Engineer: The target is a cyanobacterial 8-oxo-dGTP diphosphatase.

Target sequence: MDNGSDDRIQVAIAILYRENRFLMQLRDNDPRIVHPGCWGFFGGHIEPGESSEVAVVRELIEEIGYTMPSVTRFKDYADEKVIRHVFHAPLTVGLEKLVLMEGWDLGLLSRDDIVRGECFSDRANQVRPMGATHQQILLDFIEANGSING

Starting minibinder: SKREEILKNFKKQVEYLEALAKKFGLSPESIEYFKEIAKEGISQIDAAVKSPDFTEEDVKKVYRYFIRKLYRILEG

Folding the sequences together gives this model.
């Protein structure tokens, strides 16, 4: 919990992987929100009194109707504005089983997409960038867990 | 009541998030959008609290809808 001087926003996000690819959300292309039209993780804010583990599970259900089969912590990433609690789990269903309730599109990004920092979106009908922070988190995850690609 | 507490908590979150929005230096357009969403959220949550057909869970869903929109303005 806040130690009385930490004003940073806390979020819980999920790295979901299936068949050597990573599930990501394309954020709405609305300039009034941050990172408009960029690929990023599913997840969101941690509610008062809620643990980061509970928050990530809740957010995945709310955003795409997916119940994570496990909740495994990868790392915490912090900057001057945000603390990101990063978890990972397998995606045990195909995209057709998911219901996108938040955002413009969803997609399974390949390792090459992640290295380039961009991926084509069917819904946007164009190539869209990844958010730089989320790209780096994925690159770190891949390096730490390289056997997942094998 | 527990339902009334949900509205009170939303107002507290609005105050906290509005202070962060100013501290983060968000554009006037984003701050105005924040205020519009906050005002609508207060109105809709209050209506849900007063509805005899709404459960506590129903009120929480309205809360979460608006709080998520506010966070999207501040953080990606």
């Amino acid at each position: 919990m806040d130690n009385g001087s930490d004003d940073r926003i806390q979020v819980a996000i999920a790295i979901l992987y299936r068949e050597n690819r990573f599930l990501m959300q394309l954020r709405d292309n609305d300039p009034r929100i941050v990172h408009p039209g960029c690929w990023g993780f599913f997840g969101g804010h941690i509610e008062p009194g809620e643990s980061s583990e509970v928050a990530v599970v809740r957010e995945l259900i709310e955003e795409i109707g997916y119940t994570m089969p496990s909740v495994t912590r990868f790392k915490d990433y912090a900057d001057e504005k945000v603390i990101r609690h990063v978890f990972h789990a397998p995606l045990t269903v195909g995209l057709e089983k998911l219901v996108l309730m938040e955002g413009w599109d969803l997609g399974l990004l390949s390792r090459d997409d992640i290295v380039r920092g961009e991926c084509f979106s069917d819904r946007a009908n164009q190539v869209r960038p990844m958010g730089a922070t989320h790209q780096q988190i994925l690159l770190d995850f891949i390096e730490a867990n390289g056997s997942i690609n094998g | 009541s527990k339902r009334e507490e949900i509205l009170k908590n939303f107002k507290k979150q609005v105050e906290y998030l509005e202070a962060l929005a100013k501290k983060f230096g968000l554009s006037p357009e984003s701050i105005e959008y924040f205020k519009e969403i906050a005002k609508e959220g207060i109105s809709q949550i209050d209506a849900a609290v007063k509805s005899p057909d709404f459960t506590e869970e129903d009120v929480k869903k309205v809360y979460r809808y608006f709080i998520r929109k506010l966070y999207r303005i501040l953080e990606g």

Analyst: Every structure and change in binding here is computed, not measured.

Engineer: Up, down, or flat: predicted binding after Tyr71Gln in the binder?

Analyst: Down. Tyr71, on the third helix, rests against the target's Ile9 and His45. Glutamine keeps His45 and hydrogen-bonds to its backbone, but loses Ile9. The new bond apparently cannot replace the ring's packing, so the starting design remains the parent sequence.

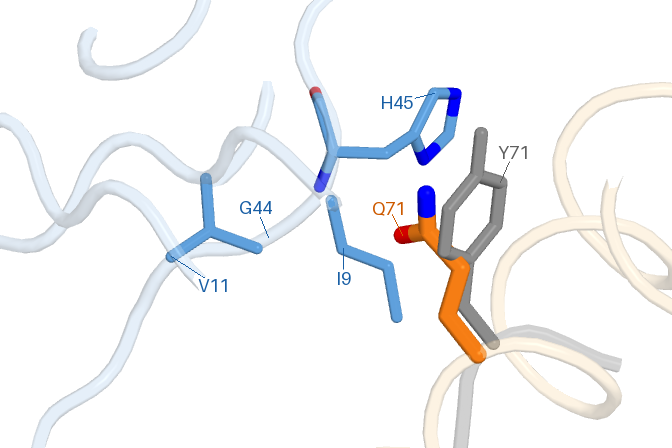
Tyr71Gln near the target's Ile9 and His45, with the old side chain gray, the new one orange and target residues blue. Only one of the repeated predictions is pictured each time, with dashes for its possible hydrogen bonds; some don't hold up in repeat predictions, and the text doesn't count them.

Engineer: Should the combination of Tyr16Leu, Arg64Gln and Glu75Gln be avoided?

Analyst: Yes, predicted binding drops. On the first helix, Leu16 loses tyrosine's hydrogen bond to the target's Asp7 backbone. On the third, Gln64 trades salt bridges with the target's Glu47 and Glu62 for a hydrogen bond to Glu47. In the tail, Gln75 gains the target's Ile9 but gives up a salt bridge to Arg84. Any of these losses could matter.

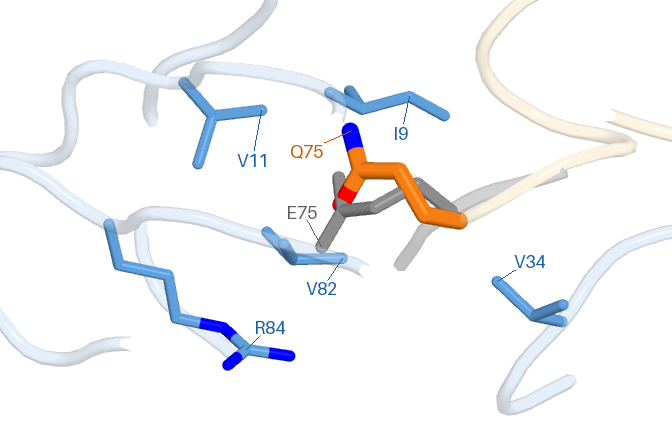
Glu75Gln with the target's Ile9, Val82 and Arg84.

Engineer: Does Tyr33Phe reduce the binder's affinity for the target?

Analyst: No, predicted affinity seems steady. Either ring, on the second helix, lies against the target's Arg32, suggesting that the hydroxyl adds little. The parent sequence keeps tyrosine.

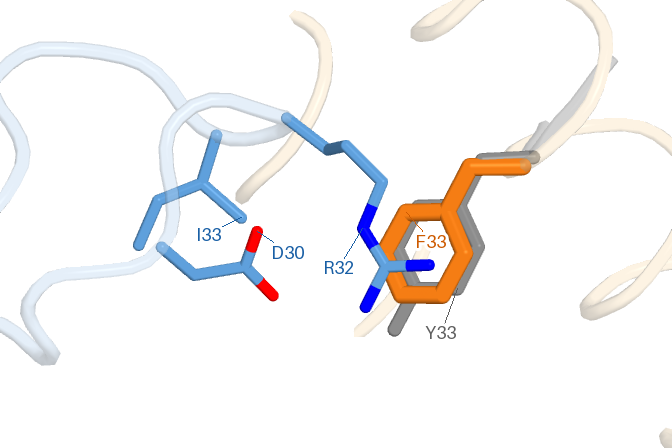
Tyr33Phe beside the target's Arg32.

Engineer: Up, down, or flat after Arg64Ile, Ile67Leu and Glu75Asp?

Analyst: Far down, in the prediction. Ile64 touches the target's Glu62 but cannot form arginine's salt bridges, while Leu67 keeps contact with His45. The shorter Asp75 loses the target's Val82 and Arg84, though its backbone bonds to Arg27. The binder's Leu20 also slips off Ile9. Lost charge pairs may contribute, but no mutation can be singled out.

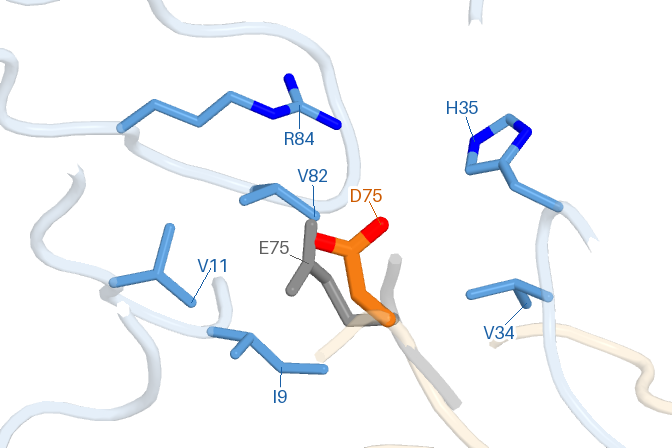
Glu75Asp with the target's Val82 and Arg84.

Engineer: Should Ile73Val be avoided?

Analyst: Not necessarily; it's predicted to be neutral. Both side chains, on the third helix, only graze the target's loop at Arg32, Ile33 and Val34, so trimming a carbon probably costs little.

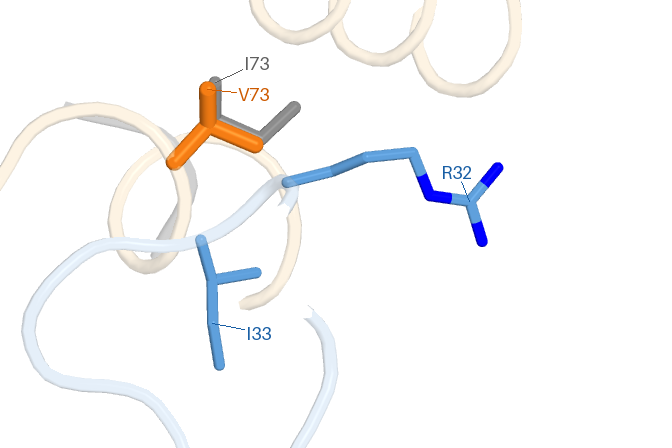
Ile73Val near the target's Arg32 and Ile33.

Engineer: Does Ile73Leu reduce affinity?

Analyst: No, computed affinity holds. Leucine skims the same loop, so this position seems tolerant of similar hydrophobic shapes. Ile73 stays.

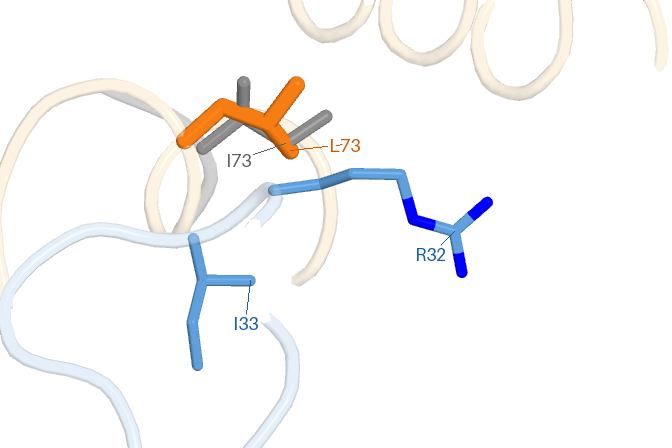
Ile73Leu near the target's Arg32 and Ile33.

Engineer: Which way does binding go with Phe24Asp, Arg64Lys and Gly76Arg?

Analyst: Down, by the prediction. Asp24, on the first helix, keeps the target's Lys81 but loses Ile9, while Lys64 preserves the salt bridges. At the binder's tip, Arg76 hydrogen-bonds to the backbones of the target's Phe41 and Gly43, but brings positive charge near Arg27. Repulsion or lost packing could outweigh the new bonds.

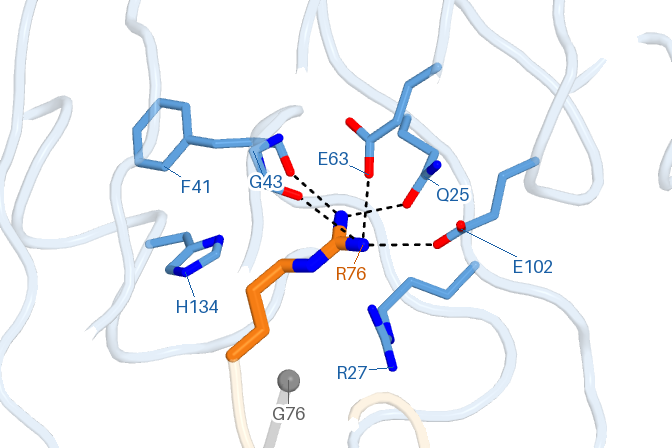
Gly76Arg with the target's Arg27, Phe41 and Gly43.

Engineer: Should Tyr71Glu be avoided?

Analyst: Yes, predicted binding drops sharply. Like glutamine, glutamate keeps the target's His45 and loses Ile9, but it also puts negative charge near Glu59, which may explain the larger fall. The binder's Arg72 loses its salt bridge to the target's Glu102 too.

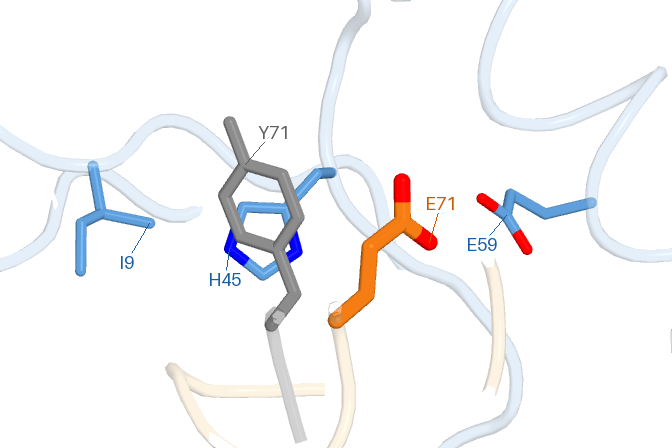
Tyr71Glu with the target's Ile9, His45 and Glu59.

Engineer: Does Leu74Arg reduce affinity?

Analyst: Yes, modelled affinity decreases. Arginine, at the end of the third helix, still touches the target's Ile9, but its neighbors shift: the binder's Phe24 leaves Ile9, and Glu75 loses the target's Val82 and Arg84. A long, charged side chain seems to disturb this hydrophobic cluster.

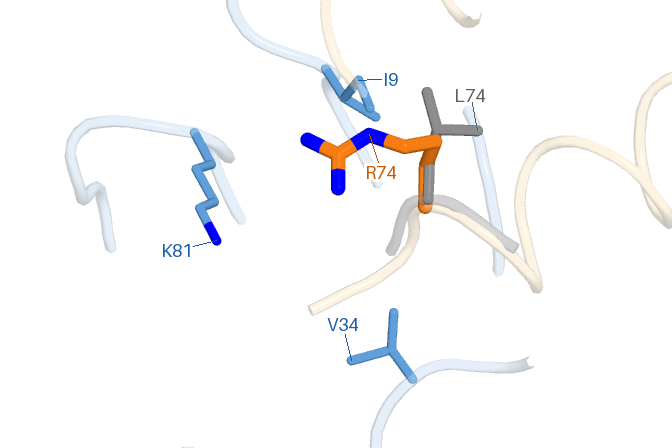
Leu74Arg beside the target's Ile9 and Lys81.

Engineer: Up, down, or flat after Tyr63Pro, Leu74Ala and Glu75Gln?

Analyst: Predicted binding is far down, and the binder has no reliable placement, so new contacts can't be read. In the parent sequence, Tyr63 brushes the target's Glu47, Leu74 meets Ile9, and Glu75 reaches Val82 and Arg84. Proline may disrupt the third helix and alanine removes bulk, but the cause is uncertain.

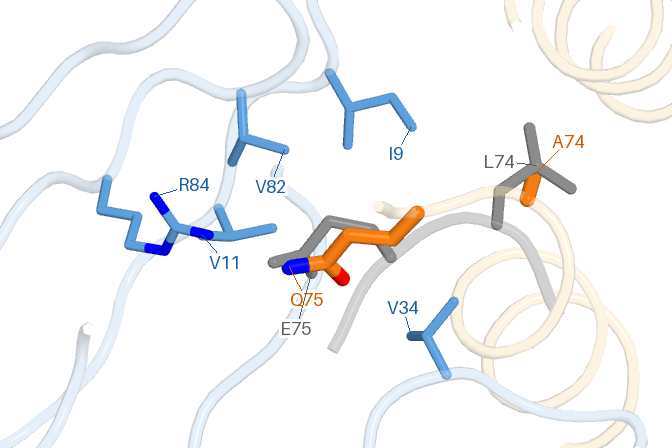
Leu74Ala and Glu75Gln with the target's Ile9, Val82 and Arg84.

Engineer: Should Gly76Met be avoided?

Analyst: No, it boosts predicted binding. Glycine hardly reaches the target's Arg27 and Val34, whereas methionine settles among Arg27, His35, Gly131 and His134. A flexible, uncharged side chain seems to fill unused space without arginine's repulsion. This variant becomes the parent sequence.

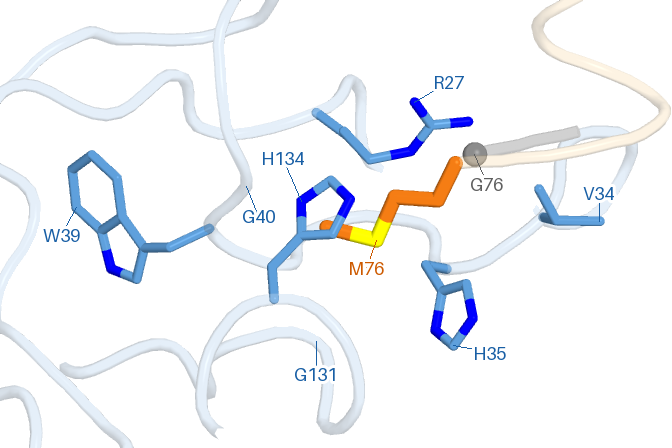
Gly76Met among the target's Arg27, His35, Gly131 and His134.

Engineer: Do Leu20Tyr, Tyr33Thr and Arg68Ser together reduce affinity?

Analyst: Yes, predicted affinity falls steeply. Tyr20, on the first helix, keeps the target's Ile9 and adds Lys81, although the binder's Phe24 loses Ile9. Thr33 still meets the target's Arg32. Ser68, on the third helix, gives up salt bridges to the target's Glu59, Glu62 and Glu63. That loss is a likely contributor, but it isn't isolated here.

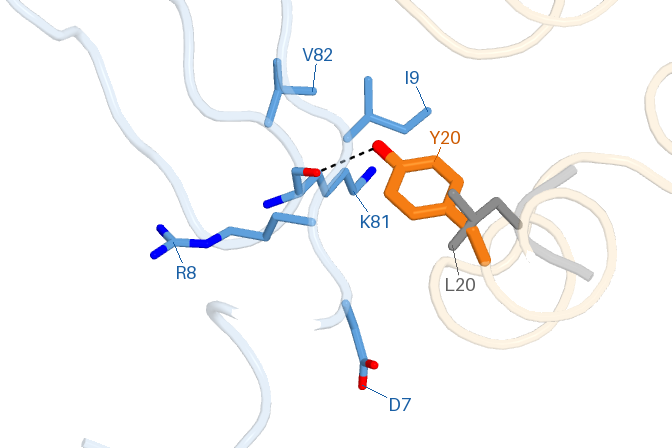
Leu20Tyr with the target's Ile9 and Lys81.

Engineer: Up, down, or flat after Met76Ile?

Analyst: Down, as modelled. Isoleucine touches the target's Lys81 and its backbone bonds to His35 and Arg84, but methionine's packing is lost. Hydrophobicity alone seems insufficient; length and an unbranched shape probably matter. Met76 stays.

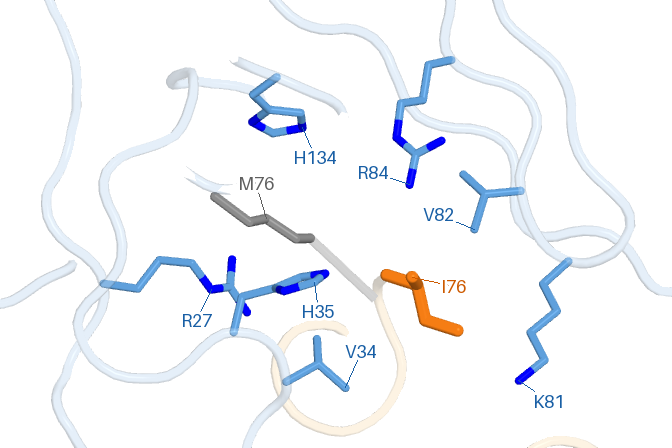
Met76Ile with the target's His35, Lys81, Arg84 and His134.

Engineer: Should Arg68Gly be avoided?

Analyst: Yes, expected binding drops. Glycine abandons the target's Glu59, Glu62, Glu63 and Glu102, leaving just a faint contact with His45. This single mutation supports a positive charge facing that acidic patch, though glycine may also loosen the helix.

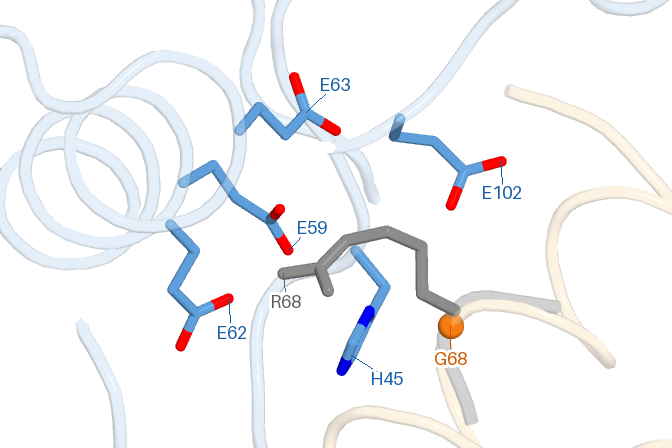
Arg68Gly with the target's Glu59, Glu62, Glu63 and Glu102.

Engineer: Does Leu20Lys reduce affinity?

Analyst: No, predicted affinity increases. Lysine keeps leucine's contact with the target's Ile9 and adds a salt bridge to Asp7 and a hydrogen bond to its backbone. The binder's Tyr16 and Leu17 also gain Ile9. Lysine's carbon chain and charged tip seem to suit a hydrophobic residue beside an acid. Lys20 joins the parent sequence.

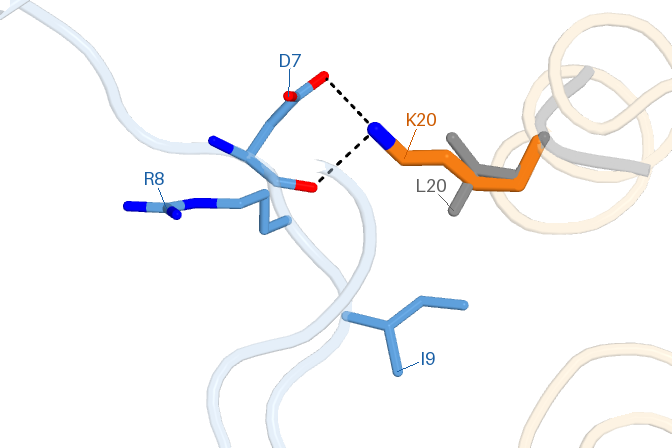
Leu20Lys with the target's Asp7 and Ile9.

Engineer: And predicted binding after Tyr16Phe, Arg72Gln and Glu75Val?

Analyst: Up. Phe16 loses tyrosine's hydrogen bonds but stays against the target's Asp7 and Ile9. Gln72, on the third helix, replaces a salt bridge to the target's Glu102 with a hydrogen bond and removes positive charge near Arg27. Val75 keeps the target's Val82 and adds Ile9, and the binder's Met76 gains Cys38. Better packing and less repulsion are plausible reasons, but no mutation can take the credit alone. All three are kept.

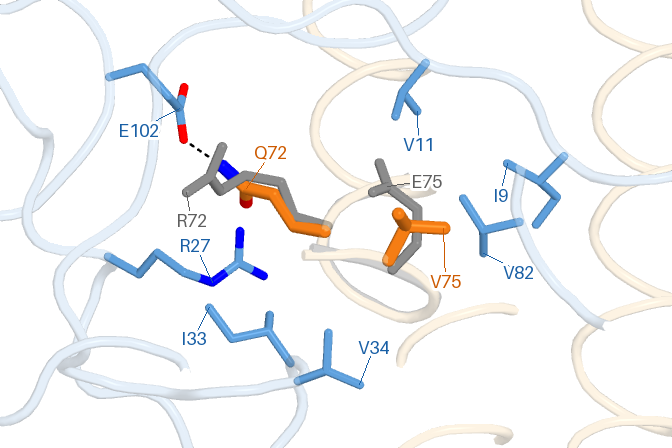
Arg72Gln and Glu75Val with the target's Ile9, Arg27, Val82 and Glu102.

Engineer: Which design is best overall?

Analyst: That one, carrying Tyr16Phe, Leu20Lys, Arg72Gln, Glu75Val and Gly76Met. Its predicted binding is far better than the starting design's, and its interface is modelled with confidence.

Final sequence: SKREEILKNFKKQVEFLEAKAKKFGLSPESIEYFKEIAKEGISQIDAAVKSPDFTEEDVKKVYRYFIRKLYQILVM

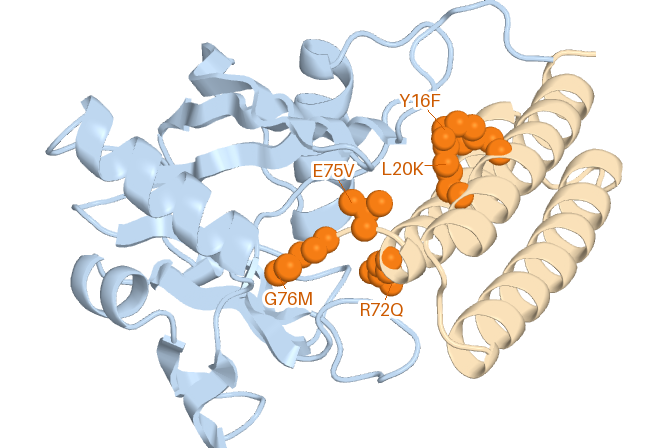
The final complex, with the target pale blue, the binder pale orange and side chains that differ from the start as orange spheres.

Engineer: What does this target want from a binder?

Analyst: The predictions favor a largely hydrophobic cluster around the target's Ile9, supplied by the binder's Phe16, Leu17, Phe24, Tyr71, Leu74 and Val75, with Lys20 reaching on to the target's Asp7. They favor Arg68 facing the target's Glu59, Glu62 and Glu63, and a long, flexible, neutral Met76 near His35 and His134. A positive residue at binder position 64 and glutamine at 72 fit too, though neither is tested alone. Positions 33 and 73 tolerate conservative swaps.

The predictions argue against glutamine or glutamate at 71, arginine at 74, isoleucine at 76, and stripping the side chain from 68. Less directly, they caution against proline in the third helix and positive charge beside the target's Arg27.